Engineer: The target is an aminoglycoside phosphotransferase domain-containing protein from Methanobacterium.

Target sequence: MRSINKLRNNNPDNSMNKFFSRRNHVFLLKSGRFHSEPVVIKFYSEPEPLEKIKTESRILNMLQRYQINVPSLILTNLNFIIIEYIPGTPVSELGLNINKGSWIVALAEWMHKIHNIPSKNKKYVFLKGDCNLRNFIYFKNRIYGLDFEEEIYGDPRLDLGEICFFILDVHSKDPGRWEMIKKFITAYENCSGNKISHLEKFINQSFKNAKKRRKLKKDSLEH

Starting minibinder: EIELFGKNSKTGKKYLKKAISELEEELKDPNLTPKERKRRIRIALAIKEALNEGEIKEVPKKYRY

Folding the sequences together gives this model.
């Protein structure tokens, strides 16, 4: 936790602005006469929607085999997938104190399960890769992960740093966000049995990456 | 919380009609198993029902489901 306190001291007011999103077209098909459960139909943005379909389908099947909470894959074809609807609340919409922060511990546990998937190199683990808090749903005290665009392996601190960044960003005016980051990392350390060192570097990189994305989006809208 | 928006948008209808067309094309494959065939038929019928009754909602684009 020393690295979190150092980051906190170096970034006392982090009013990061974020109002962008990338678009796939996603539809909720309610339950009805021909199916008993609601489902989600997902169409992928250009370019290369078929490669995106193949990648997410492969990842969803793998994660389901490891009993990691993700939507079940129901059907794929050349233009879309159909997946389970998870009716909970996006983590991006949860307050810091909802259910005494139980979603934060659940998120750390989910992330540790991802990183604990067997890999050829213990140093490089399977990464979630896009850890925006909107990509997690809290439902019945469990976290479900969404949106698996790429199969990426790397240092687990890449995911951890990005989660911490998004907590700071979503709750930019709430002083409790720093204690929430500490709670998240402590929960992850408890799962792994190891201390996480030098996390500040990864959190800072996530800030830089987010700034670049917002500048590129702003420039494209102005041109 | 996932926001559910309007039914029967012009763009949504276009995508969902494309989904029906793709499923119907796949049903021409004689090598589909009975389970695969039944699933595709049921989904195509469900989409058609929703298009007629306007029960399909697009998830807000700012969420990456």

Analyst: All structures and binding outcomes here are computed, not measured.

Engineer: The first step is Glu55Leu with Lys62Ser. These binder loop residues only graze the target's Lys30 and Arg134, respectively. Would predicted binding be worse or better?

Analyst: Neither. Leu55 brushes the target's Leu28, Leu29 and Lys30, and Ser62 still grazes Arg134, probably too lightly to matter. The start remains the parent sequence.

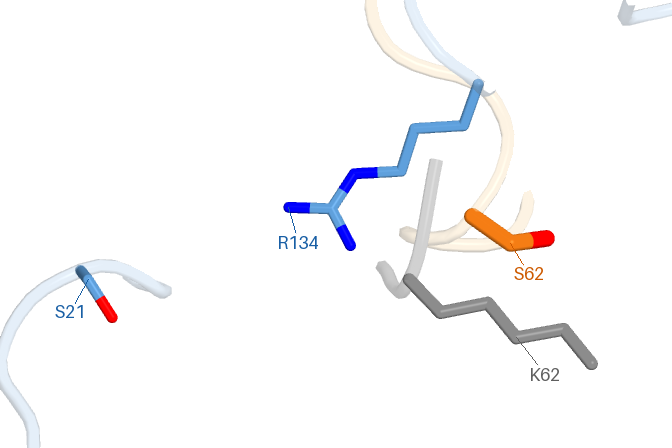
Lys62Ser near Ser21 and Arg134, with the old side chain gray, the new one orange and target residues blue. Dashes in these pictures mark polar contacts in a single prediction; the description keeps to bonds found in a majority of the models.

Engineer: Glu1 has no stable contact, while Ala19, in the binder's first helix, rests on the target's Phe43 and Phe80. Would Glu1His with Ala19Glu help or hurt the modelled interaction?

Analyst: Hurt badly, leaving the binder's placement uncertain. Forcing a larger, charged side chain against aromatic rings is the likely cause, though the mutations come together.

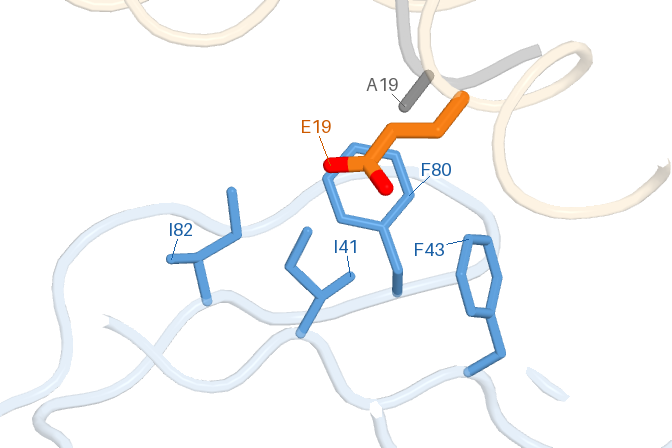
Ala19Glu with the target's Ile41, Phe43, Phe80 and Ile82.

Engineer: In the binder's tail, Glu58 lies against the target's Phe27, and Pro60 has no steady partner. Does Glu58Ser with Pro60Gln improve complementarity?

Analyst: No, predicted binding is about unchanged. Ser58 and Gln60 hydrogen-bond to the target's backbone at Val26 and Asn24, perhaps just offsetting the lost packing.

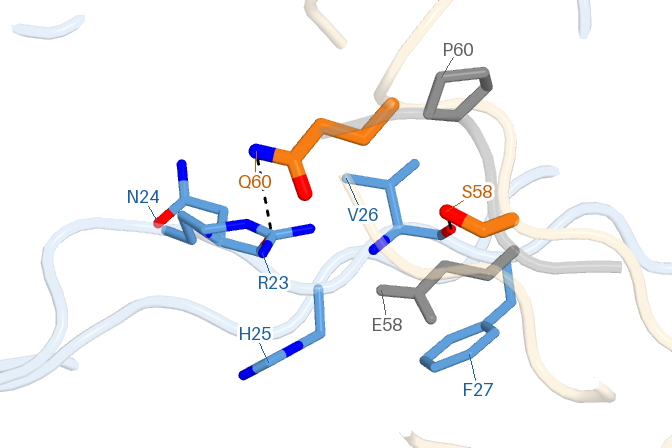
Glu58Ser and Pro60Gln beside the target's Asn24, Val26 and Phe27.

Engineer: Next come Ile43Leu and Lys62Glu. Ile43, in the second helix, meets the target's Ile82, and Lys62 skims Arg134. Worse or better?

Analyst: Neither, by prediction. The similarly hydrophobic leucine keeps the Ile82 contact. Glu62 only skims the target's Pro90 and Arg134, which may be why reversing the charge matters little.

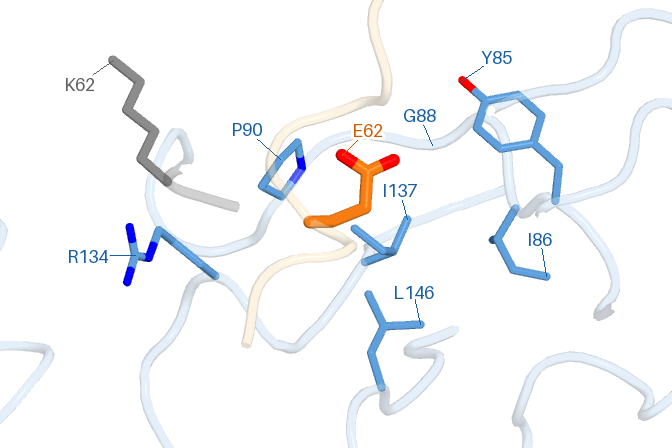
Lys62Glu near the target's Pro90 and Arg134, with the old binder overlaid on the new pose.

Engineer: Would Glu55Pro with Glu58Met help or hurt? Those glutamates brush the target's Lys30 and lean on its Phe27, respectively.

Analyst: Neither, really, in the model. Pro55 has no lasting contact, and Met58 takes over against Phe27. Neither negative charge seems essential.

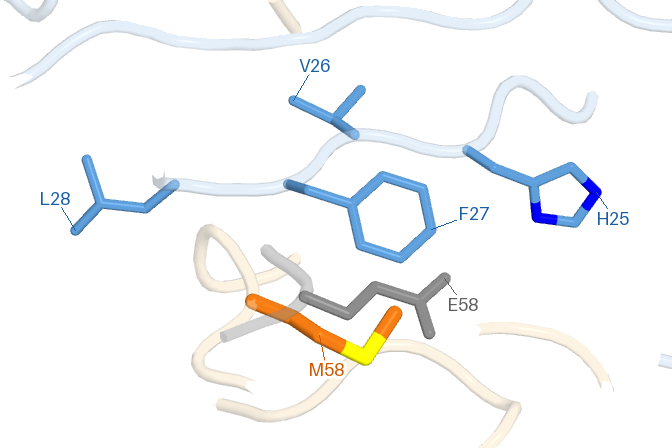
Glu58Met beside the target's Val26 and Phe27.

Engineer: Arg40, in the second helix, lies on the target's Leu75, while Pro60 is free. Does Arg40Lys with Pro60Glu improve the fit?

Analyst: No, predicted binding worsens. Lys40 still reaches Leu75 and Glu60 finds no partner. The binder's Leu23 loses Leu75, but other contacts form, so the cause is unclear.

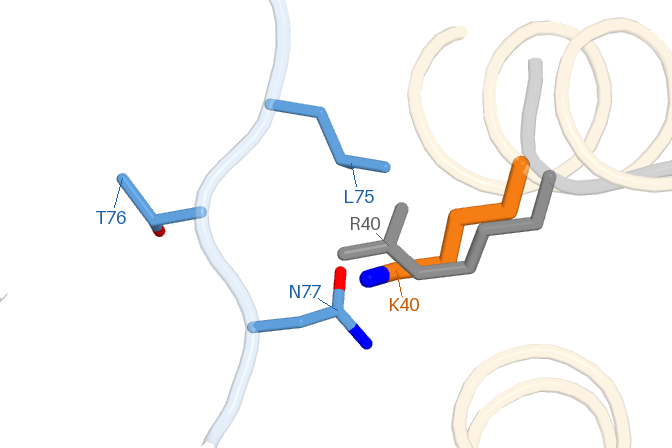
Arg40Lys with the target's Leu75, Thr76 and Asn77.

Engineer: In the tail, Lys62 grazes the target's Arg134 and Tyr63 sits on its Pro90. Would Lys62Ser with Tyr63Pro make binding worse or better?

Analyst: Better, the prediction says, and this becomes the parent sequence. The pose shifts, Pro63 nestles against the target's Pro90 and Ile137, and the backbones of the binder's Ser62 and Arg64 hydrogen-bond to Arg134. Lys62Ser made little difference in an earlier pairing, so proline may be setting the tail's shape, though it never appears alone.

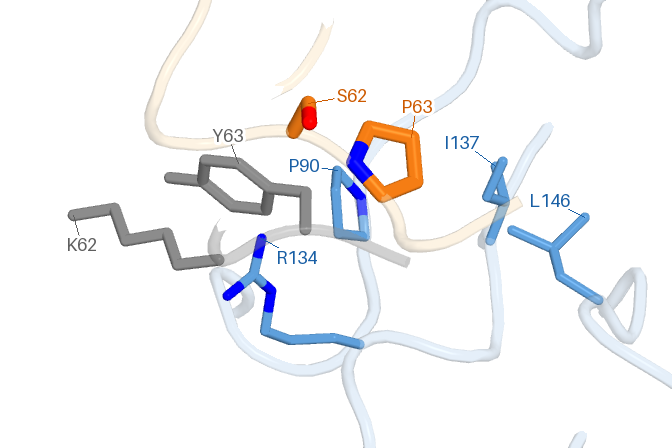
Lys62Ser and Tyr63Pro near the target's Pro90, Arg134 and Ile137, with the old binder overlaid.

Engineer: Leu23, in the first helix, covers the target's Leu75 and Phe80. Arg64 pairs backbones with the target's Arg134, close to the like charges of that residue and Arg23. Would Leu23Ser with Arg64Lys help or hurt?

Analyst: Hurt greatly, as modelled, and the binder shifts. Lys64 keeps the backbone bond, but Ser23 scarcely reaches the target's Asn77 and Phe80. Losing leucine's hydrophobic cover is the likelier cost.

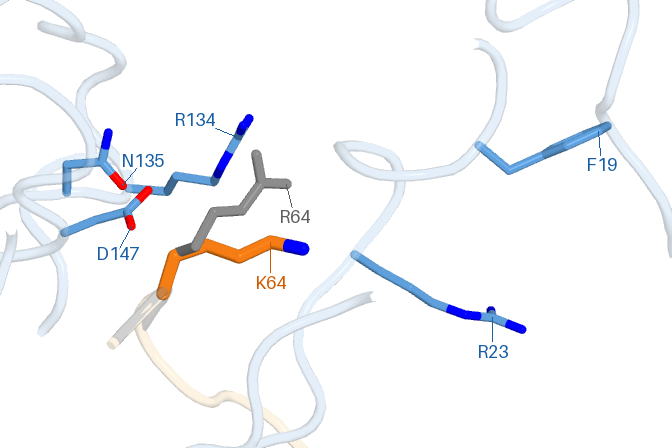
Arg64Lys among the target's Arg23, Arg134 and Asp147.

Engineer: Take Glu22Tyr with Leu23Ala. Glu22 hydrogen-bonds to the target's Asn79 and touches Phe80, while Leu23 rests on Leu75 and Phe80. Does complementarity improve?

Analyst: No, predicted binding is far worse. Tyr22 keeps the packing without the hydrogen bond, and Ala23 loses steady contact. Both steps that shrink Leu23 fare badly, suggesting that this patch needs bulk, although each includes another mutation.

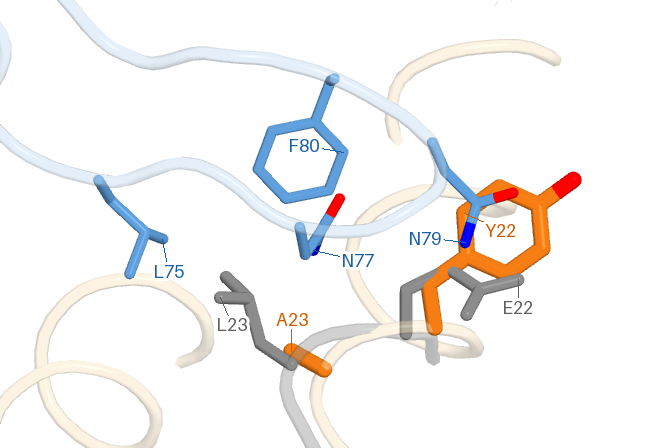
Glu22Tyr and Leu23Ala facing the target's Leu75, Asn79 and Phe80.

Engineer: In this parent sequence, Glu1 pairs backbones with the target's Lys30, and Pro63 sits against Pro90 and Ile137. Worse or better with Glu1Arg and Pro63Val?

Analyst: Worse, by prediction, with a shifted pose. Arg1 loses its hold, while Val63 keeps both of proline's partners. The lost backbone bond or a more flexible tail could be responsible.

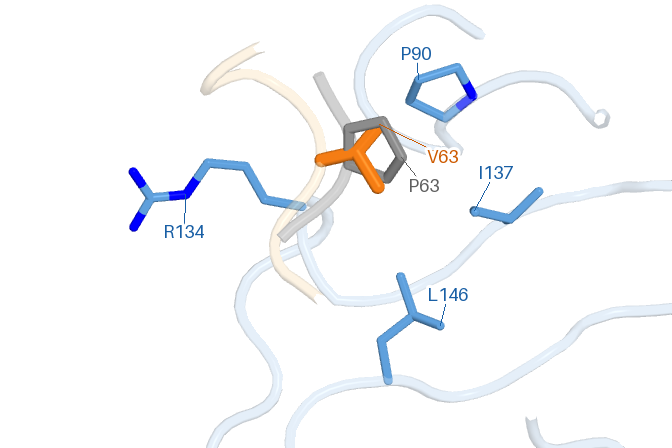
Pro63Val with the target's Pro90 and Ile137.

Engineer: Leu4 touches the target's Phe27. Glu49, in the second helix, forms a salt bridge with Arg33 and leans on Phe34. Would Leu4Met with Glu49Ile help or hurt?

Analyst: Neither is predicted. Met4 lets go, and Ile49 exchanges the salt bridge for packing on the target's Ile4 while keeping Phe34. The hydrophobic contact may make up the difference.

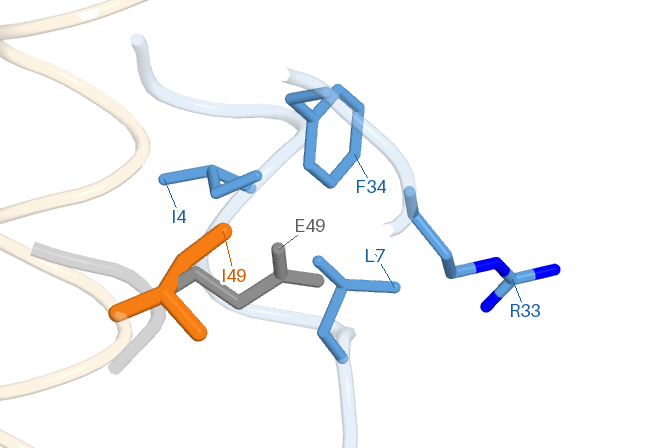
Glu49Ile near the target's Ile4, Arg33 and Phe34.

Engineer: Phe5 pairs backbones with the target's Val26 and lies on Val26 and Leu28. Glu26 brushes the target's Thr76 and Asn77. Does Phe5Val with Glu26Tyr improve the fit?

Analyst: No, computed binding stays about level. Val5 loses contact, Tyr26 settles on Asn77, and the binder's Arg40 trades Leu75 for hydrogen bonds to Thr76 and Asn77. Gains may balance losses, or Phe5 may be dispensable.

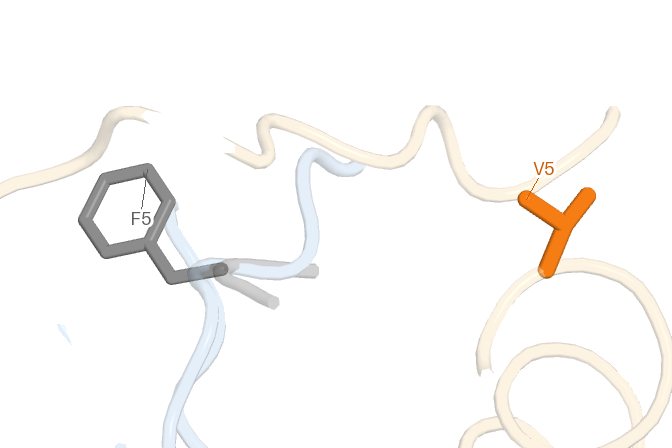
Phe5Val with the old binder overlaid and no target residue close enough to draw.

Engineer: Leu4 rests on the target's Phe27, and Lys61 skims its Glu93. Would Leu4Ala with Lys61Pro make things worse or better?

Analyst: Neither, in the prediction. Ala4 still reaches Phe27, so bulk seems unnecessary there. Pro61 adds a backbone hydrogen bond to the target's Arg134, without evident benefit.

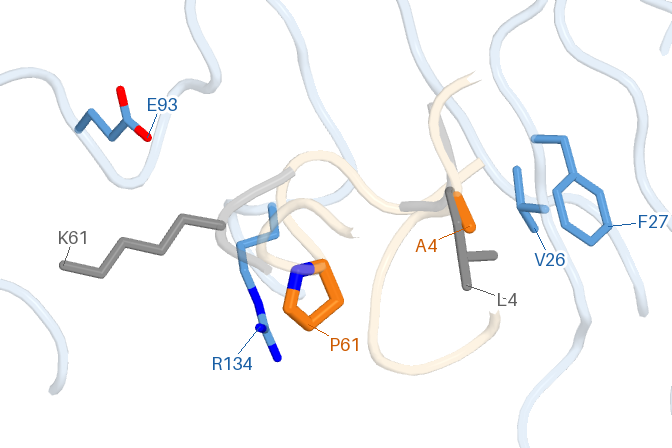
Leu4Ala and Lys61Pro with the target's Phe27, Glu93 and Arg134.

Engineer: Glu3 pairs backbones with the target's Leu28, packs there and forms a salt bridge with Lys30. Phe5 holds Val26 and Leu28. Would Glu3Arg with Phe5Met help or hurt?

Analyst: Help, as modelled, giving a new parent sequence. Neither new residue keeps a steady contact, and the binder's Tyr15 loses Phe27 and its hydrogen bond to His25. However, the backbones of the binder's Ala50 and Gly54 now hydrogen-bond to the target's Asn14, and Ile56 meets Asn17. Releasing the binder's N-terminus may allow this alternative grip, but neither mutation can be credited alone.

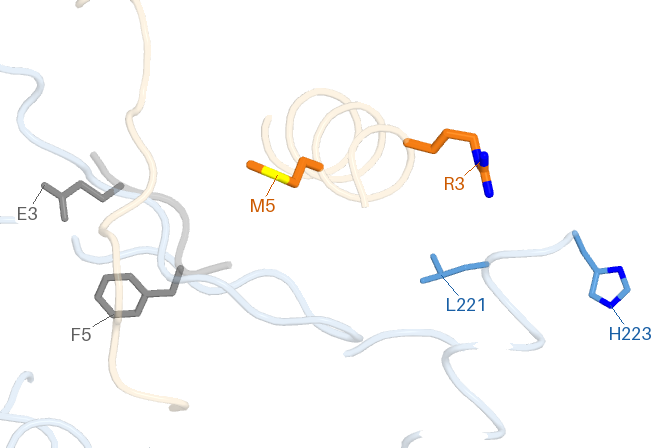
Glu3Arg and Phe5Met near the target's Leu221 and His223, with the old binder overlaid.

Engineer: Tyr15, in the first helix, lies on the target's His25 and Phe43, and Lys57 now pairs backbones with Lys18. Does Tyr15Lys with Lys57Leu improve complementarity?

Analyst: No, predicted binding falls sharply. Lys15 keeps both neighbors, but the pose moves: Leu57 pairs with the target's Leu28, and the binder's Ala50 and Leu16 lose Asn14 and Met16. Undoing the new grip may explain it, as may replacing an aromatic ring with a charge.

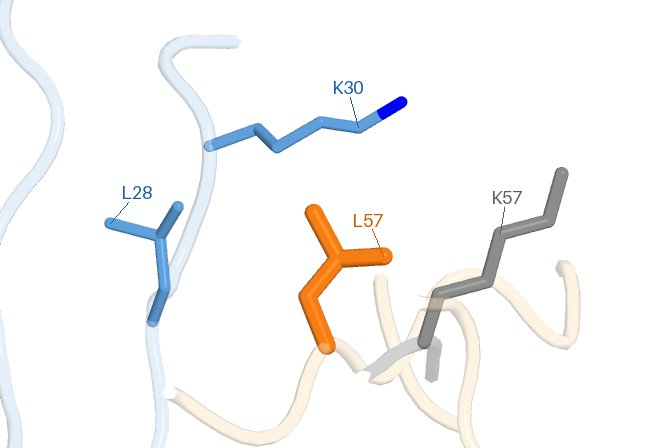
Lys57Leu beside the target's Leu28 and Lys30, with the old binder overlaid.

Engineer: Lys48, in the second helix, has no stable partner, and Pro63 sits on the target's Pro90 and Ile137. Worse or better with Lys48Glu and Pro63Asn?

Analyst: Far worse, by prediction. Glu48 stays free, Asn63 only grazes the target's Pro90 and Leu146, and the binder shifts off Met16. A polar, more flexible residue probably suits this hydrophobic spot poorly, though the charge reversal could contribute.

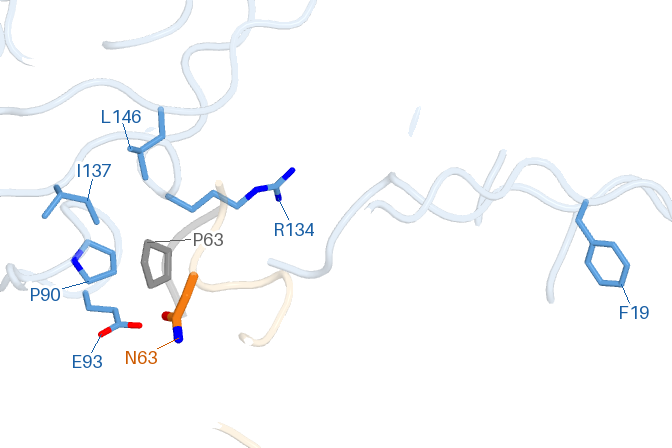
Pro63Asn near the target's Pro90, Ile137 and Leu146.

Engineer: Glu22 hydrogen-bonds to the target's Asn79, and Ile47, in the second helix, contacts Ile41. Would Glu22Gln with Ile47Phe help or hurt?

Analyst: The model says it hurts severely. Gln22 leaves Asn79 for Asn77. Phe47 spreads over the target's Leu29, Ile41, Phe80 and Ile82, but the pose shifts and the binder's Leu16 loses Met16 and Phe27. The ring may be too big, and the lost hydrogen bond may also count.

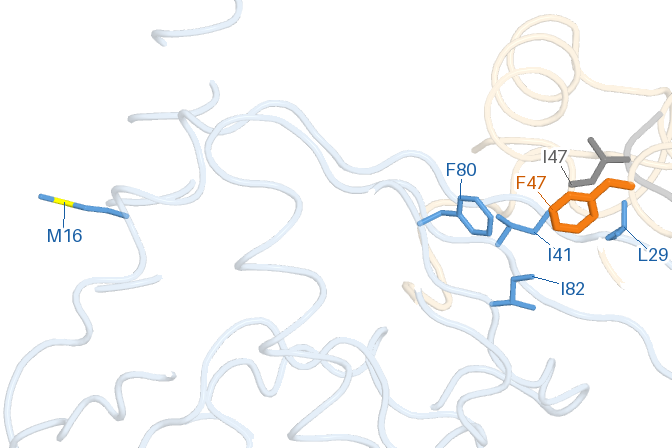
Ile47Phe among the target's Leu29, Ile41, Phe80 and Ile82.

Engineer: Which design is best overall?

Analyst: The one carrying Glu3Arg, Phe5Met, Lys62Ser and Tyr63Pro. It is predicted to bind far better than the start, with a confidently modelled interface.

Final sequence: EIRLMGKNSKTGKKYLKKAISELEEELKDPNLTPKERKRRIRIALAIKEALNEGEIKEVPKSPRY

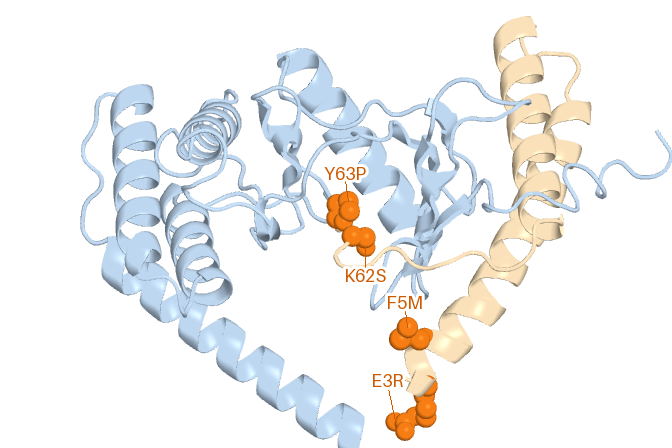
The final complex, with the target pale blue, the binder pale orange and side chains differing from the start as orange spheres.

Engineer: What does this target want from a binder?

Analyst: The predictions favor closely sized hydrophobic side chains on the helices: aromatic Tyr15 on the target's His25 and Phe43, Leu16 on Met16 and Phe27, small Ala19 on Phe43 and Phe80, bulky Leu23 on Leu75 and Phe80, isoleucine or leucine at 43 on Ile82, and Ile47 on Ile41. Beside them, they favor Glu22 hydrogen-bonding to the target's Asn79.

Further along, they favor backbone bonds from Ala50 and Gly54 to the target's Asn14, and from Lys57 and Val59 to Lys18. Pro63 suits the target's Pro90 and Ile137, and Arg64 forms a salt bridge with Asp130. Tyr65, never varied, lies among the target's Phe19, Val40, Ile83 and Leu146.

Since mutations come in pairs, the cautions are inferences: avoid charge at binder positions 15 and 19, a small residue at 23, a large ring at 47, and replacing Glu22 or Pro63. Extra contacts alone do not ensure better predicted binding.